Student: The target is a response regulator receiver modulated diguanylate cyclase from Magnetospirillum, possibly just one domain of it.

Target sequence: MVMTDPIRILIVDDEPANIQILHAAVSPLGPVQFARSGEQALKLARANPPDVVLLDVVMPDLDGFAVTRALRADPATAGMMVVLVSGSSADADVECGLESGADDFIAKPVAPALIRQRVRLLAELAHRRR

Starting minibinder: NLYERVIRELVREYKDERPELVEIFEEAFERAREVSDDPNEIFEALLEEFEEGGGEELLDFAFEFFNMLVEEAEEEERRRR

The two are predicted to dock like this:
């Protein structure tokens, strides 16, 4: 099935420049909301559930692994598709991502075509579960 | 229109506390609208402008505006049913 429905995306990153890069890449797919902290991300995800969360790993309040675990622990958000985005591709960070329950892990710098492909695939999987 | 409704709501919320932010945002928004009606292009133009000279508060204001825009668009879709 080719996704023609808009994909609701939440971008979570404390750096505005990173948000701008991801927004430019994924905004053709559907509506995008933004959080600049892990706490804000949890609030928005509960209030206006996205199909896919693009989640930076390094943040000052809650890191992306902690946010992923919190999303998984709450039944309202447990099924959400989570993509961790990191400046590190170290094996330990990938392992932490998998252990936190993320669906994908992408290293920066993010290629726009790659992130769009991953978001489409995850949104399609989310749609099939519903 | 949807932009006007969201701007009015944001103005109502912040006008008494931060009228200077509201004024700067509205002027920048109008400049961006002269070039494009596409919310994604407006967003990118505002962020570029505010990263150069607006500081963290204007960036946060812009993010809040666009978050509200998405919520209002979805609410409007629900009411049409």
């Amino acid at each position: 099935m080719v996704m023609t429905d808009p994909i609701r995306i939440l971008i979570v990153d404390d750096e505005p420049a990173n948000i701008q890069i991801l927004h430019a890449a994924v905004s053709p797919l559907g509506p995008v909301q933004f959080a600049r902290s892990g706490e804000q991300a949890l609030k928005l995800a509960r209030a206006n559930p996205p199909d896919v969360v693009l989640l930076d790993v390094v943040m000052p309040d809650l890191d992306g692994f902690a946010v992923t675990r919190a999303l998984r622990a709450d039944p309202a958000t447990a099924g959400m598709m989570v993509v961790l985005v990191s400046g590190s591709s170290a094996d330990a960070d990938v392992e932490c991502g998998l252990e936190s329950g993320a669906d994908d892990f992408i290293a920066k710098p993010v290629a726009p075509a790659l992130i769009r492909q991953r978001v489409r695939l995850l949104a399609e999987l989310a749609h099939r579960r519903r | 229109n949807l932009y006007e409704r969201v701007i009015r709501e944001l103005v109502r919320e912040y006008k008494d506390e931060r009228p200077e932010l509201v004024e700067i945002f509205e002027e920048a928004f109008e400049r961006a609208r002269e070039v494009s009606d596409d919310p994604n292009e407006i967003f990118e133009a505002l962020l570029e402008e505010f990263e150069e000279g607006g500081g963290e508060e204007l960036l946060d204001f812009a993010f809040e505006f666009f978050n509200m825009l998405v919520e209002e668009a979805e609410e409007e879709e629900r009411r049409r049913r």

Tutor: All structures and binding effects here are computed estimates that only experiments could confirm.

Student: What does F63V+N67V do to the binder?

Tutor: It is predicted to be severely damaging. Originally, F63 lies against the target's P16, I19, F34 and R36, while N67 hydrogen-bonds to target Q33 and the backbone of F34. The mutant has no reliable docking position. Valine offers neither the ring's reach nor the amide's hydrogen bonds, so either substitution could be responsible.

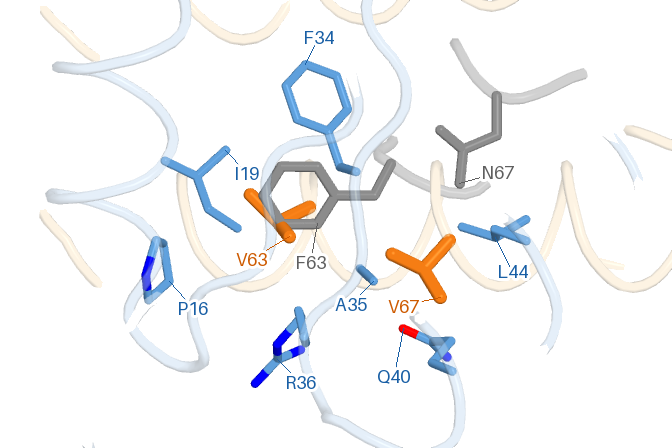
F63V+N67V near target P16, I19, F34 and R36, with old side chains gray, new ones orange and target residues blue. These views use one predicted model apiece and draw its polar contacts as dashes; the discussion ignores those that don't recur across predictions.

Student: And E44R+E74D?

Tutor: Predicted binding is essentially unchanged. In binder helix 3, E44 hydrogen-bonds to target H23, whereas arginine only grazes target Q20. In helix 4, D74 keeps the glutamate's salt bridge to target R8 and hydrogen bond to target N48. The starting design remains the running best.

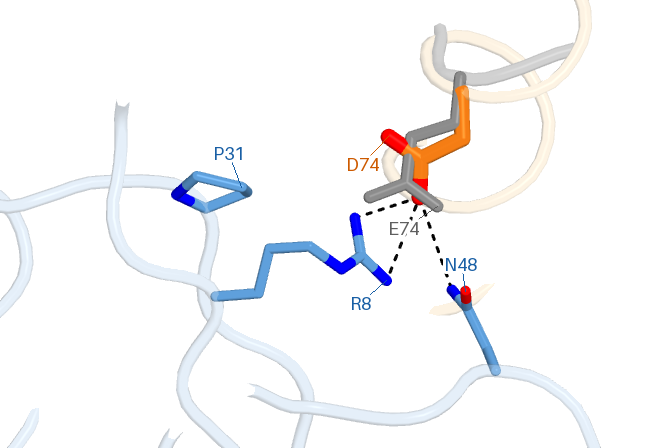
E74D beside target R8, P31 and N48.

Student: How does E51I+L59I fare?

Tutor: Predicted binding is improved, and both substitutions enter the running best. I51 trades a hydrogen bond to the target's A17 backbone for packing against target P16, which residue 59 touches before and after. Surrounding the proline ring with nonpolar side chains plausibly helps, though neither substitution is tested alone.

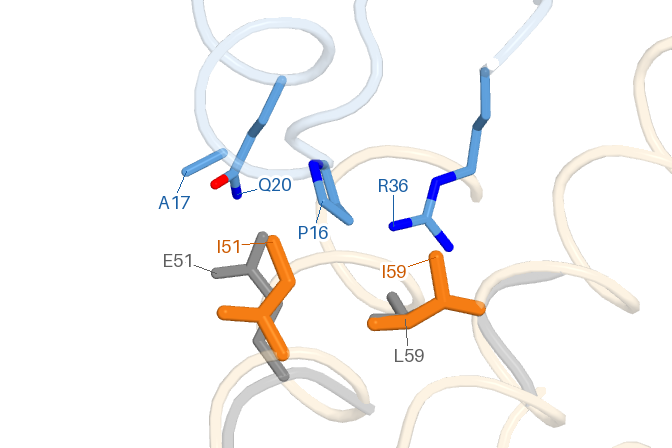
E51I+L59I around target P16, A17 and Q20.

Student: What about E56D+F63H?

Tutor: This is computed to be strongly unfavorable, and the binder cannot be placed with confidence. Shortening E56 may strain its salt bridge to target R36, while histidine brings polarity to the largely nonpolar patch beneath F63.

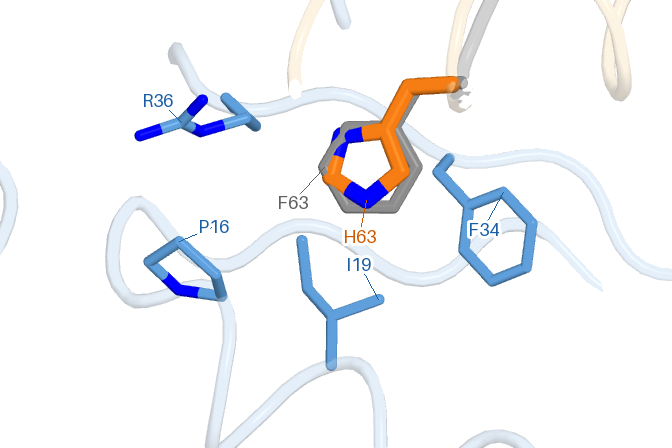
F63H among target P16, I19, F34 and R36.

Student: What happens with E44L+E71D?

Tutor: Predicted binding is sharply reduced. L44 still touches target H23 but loses the glutamate's hydrogen bond to it and its contact with target A24. Binder N40 now hydrogen-bonds to H23. D71 keeps the bond to target Q33 and adds one to target N48. Leucine may suit the polar histidine poorly, but these modest changes don't explain so large a drop.

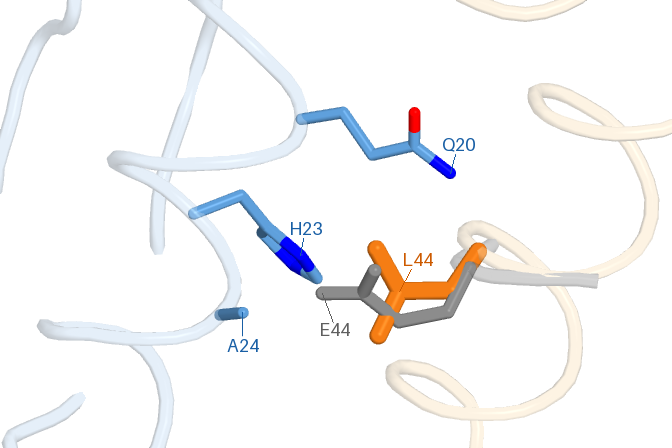
E44L near target Q20, H23 and A24.

Student: And N67Y+E71K?

Tutor: The pair is predicted to be highly damaging, leaving no dependable model of the complex. Both original residues hydrogen-bond to target Q33, and N67 also bonds to the F34 backbone. Like valine earlier, tyrosine probably cannot reproduce the amide's fit along this target strand, though lysine may contribute.

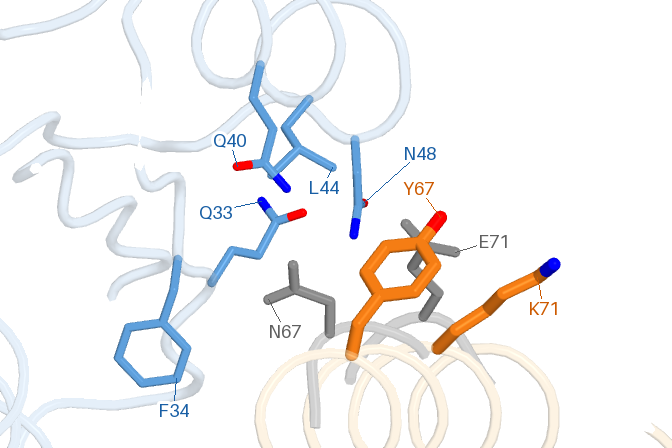
N67Y+E71K near target Q33, F34 and N48.

Student: What comes of E48K+E71F?

Tutor: It is predicted to be tolerated, without a gain, so the running best stands. Binder residue 48 only brushes target Q20 with either charge. F71 gives up the hydrogen bond to target Q33 and rests against target N48, suggesting that bond is dispensable.

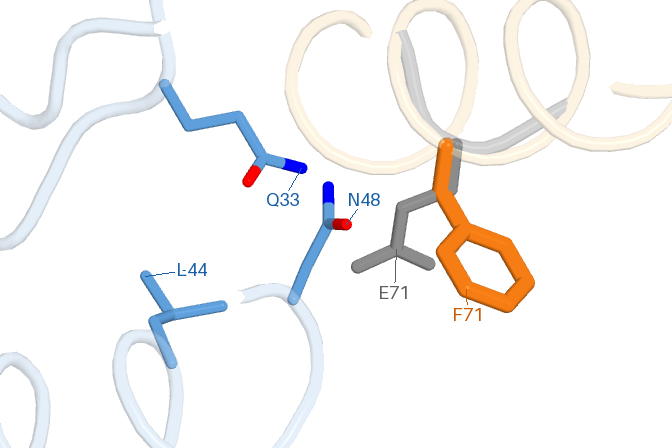
E71F beside target Q33, L44 and N48.

Student: How about D60E+F66I?

Tutor: That mutant is computed to be unfavorable. E60 retains the salt bridge to target R36, and I66 settles against target F34, which F66 scarcely reaches. Binder N40 gains a hydrogen bond to target H23, while binder E44 loses contact with target A24. Nothing here clearly accounts for the decline.

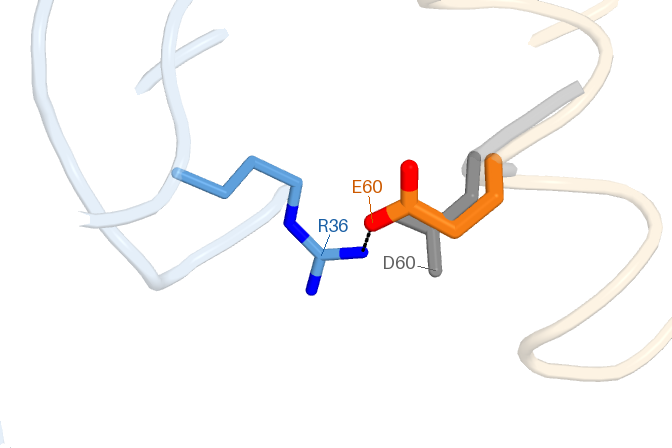
D60E beside target R36.

Student: What does E44V+V70I give?

Tutor: A large reduction in predicted binding. V44 loses the hydrogen bond to target H23 and only skims H23 and Q20, while I70 covers target P31 and Q33 as valine does. Binder N40 bonds to H23 but leaves target S27, and binder F66 meets target F34. Both mutants with a nonpolar residue 44 fare badly, yet arginine is tolerated without the H23 bond, so polarity may matter more than that bond.

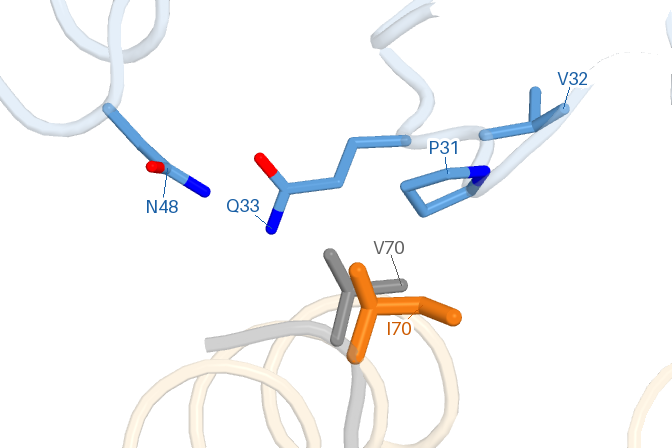
V70I near target P31, V32 and Q33.

Student: And E48A+F63L?

Tutor: This is predicted to be advantageous, and both substitutions join the running best. L63 no longer reaches target P16 but keeps I19, F34 and R36, while residue 48 stays at the fringe of target Q20. Leucine may fit more comfortably than the ring, although removing the glutamate could also help.

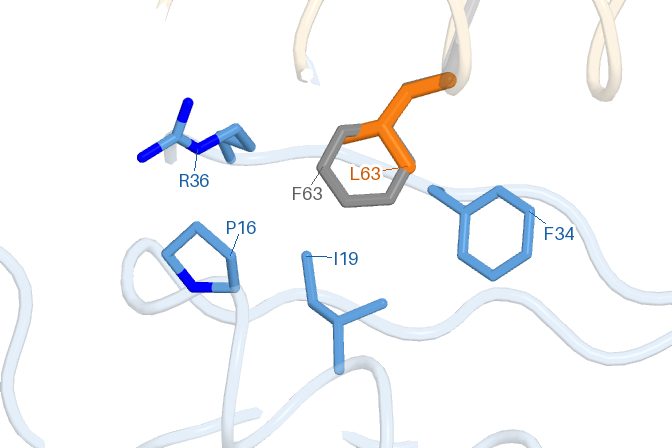
F63L among target P16, I19, F34 and R36.

Student: What follows from L63I+E71R?

Tutor: Predicted binding is about the same, so neither is kept. I63 loses target I19 but holds F34 and R36, and R71 replaces the hydrogen bond to target Q33 with a glancing contact. Position 63 apparently accepts either leucine isomer.

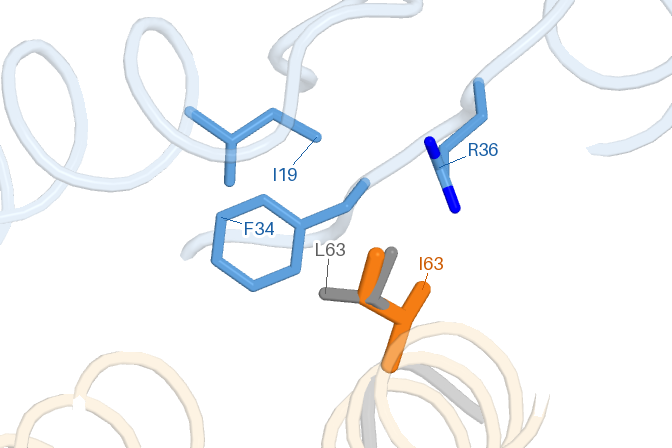
L63I near target I19, F34 and R36.

Student: What about D60E+E71D?

Tutor: It is computed to be neutral and is not carried forward. E60 still pairs with target R36, and D71 hydrogen-bonds to target N48 as well as Q33. Each substitution appears earlier in a mutant with reduced predicted binding, so suspicion shifts to their partners, F66I and E44L, although the background now differs.

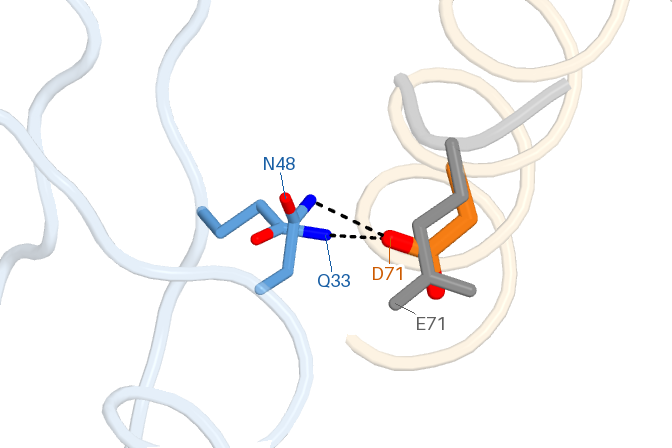
E71D beside target Q33 and N48.

Student: How does F66M+E71V do?

Tutor: It is computed to be favorable, and the running best takes both. M66 makes firm contact with target F34, while V71 drops the hydrogen bond to target Q33 and only grazes Q33 and N48. Binder N40 gains a bond to target H23, and binder E44 loses target A24. I66 also reaches F34, so contact alone seems insufficient. Methionine's flexibility may give a better fit, but valine could share the credit.

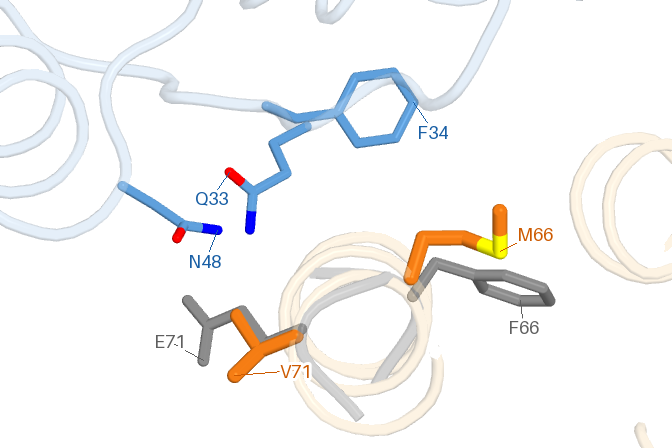
F66M+E71V near target Q33, F34 and N48.

Student: And E56N+E72A?

Tutor: Predicted binding is effectively unchanged, as is the running best. N56 turns the salt bridge with target R36 into a hydrogen bond, and residue 72 has no lasting target contact in either form. A neutral partner may suffice while binder D60 supplies the charge.

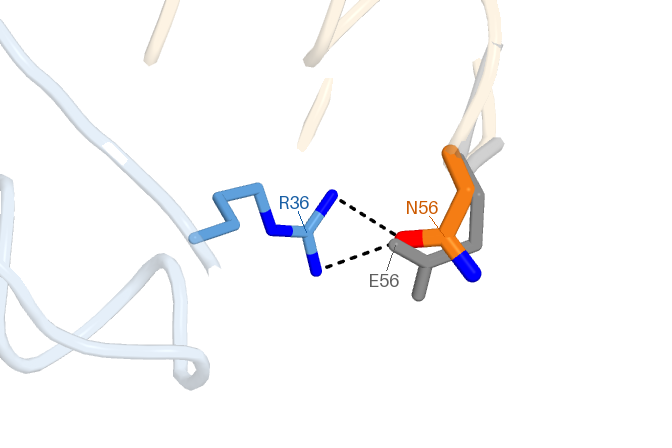
E56N beside target R36.

Student: What is the effect of N40D+L63F?

Tutor: Predicted binding is reduced. D40 keeps the asparagine's hydrogen bond to target H23 and its packing against H23 and S27. F63 regains target P16 alongside I19, F34 and R36. The result agrees with leucine fitting better despite its shorter reach, but the new charge at 40 could also be at fault.

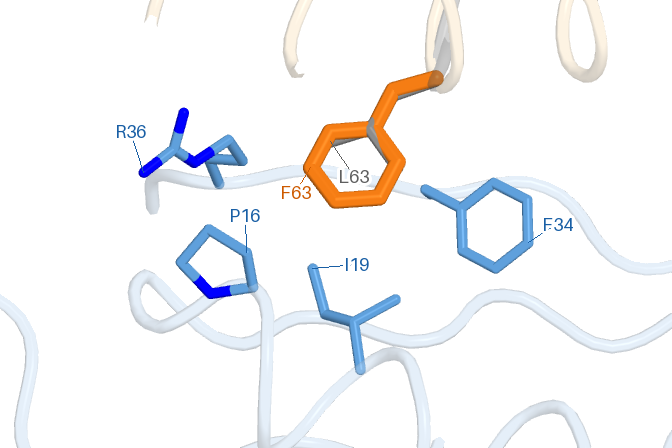
L63F among target P16, I19, F34 and R36.

Student: And I42V+A73M?

Tutor: It is predicted to be tolerated, with no benefit. Neither binder position touches the target consistently before or after, which probably explains the indifference. Neither substitution is kept.

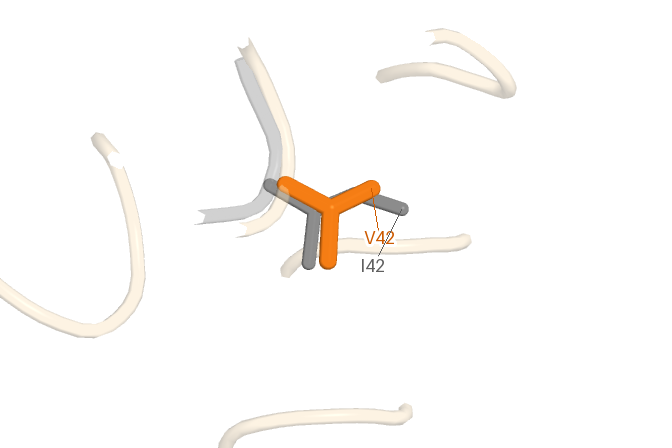
I42V, with no target residue close enough to be drawn.

Student: Which design is best overall?

Tutor: The one carrying E48A+E51I+L59I+F63L+F66M+E71V. Its predicted binding is far better than the starting design's, and its interface is modelled with confidence.

Final sequence: NLYERVIRELVREYKDERPELVEIFEEAFERAREVSDDPNEIFEALLAEFIEGGGEELIDFALEFMNMLVVEAEEEERRRR

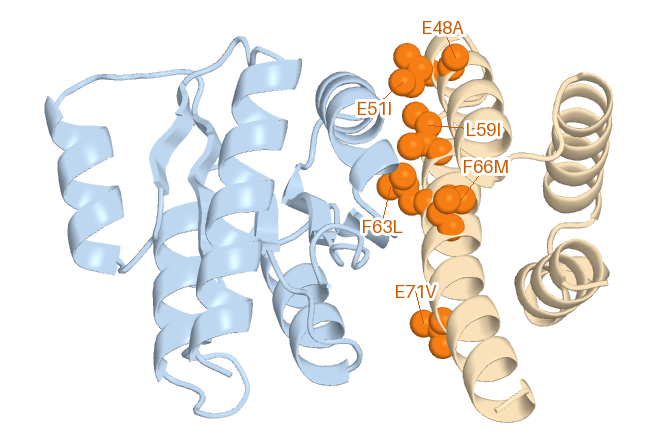
The whole final complex, with the target pale blue, the binder pale orange and side chains that differ from the start as orange spheres.

Student: What does this target want from a binder?

Tutor: The predictions favor a nonpolar center on binder helices 3 and 4: I51 and I59 against target P16, leucine or isoleucine at 63 over target F34 and R36, and M66 and F43 against F34. Binder L47 covers target Q20, and V70 covers target P31 and Q33.

Around that center, they favor N67 bonding to the target's Q33 and F34 strand, N40 and a polar residue 44 near target H23, an acid at 60 and an acid or amide at 56 for target R36, and an acid at 74 for target R8. Binder positions 48 and 71 appear permissive.

They argue against valine or histidine at 63, valine or tyrosine at 67, and leucine or valine at 44, and more mildly against isoleucine at 66 or pairing D40 with F63. Because every substitution comes with a partner, these individual preferences remain inferences.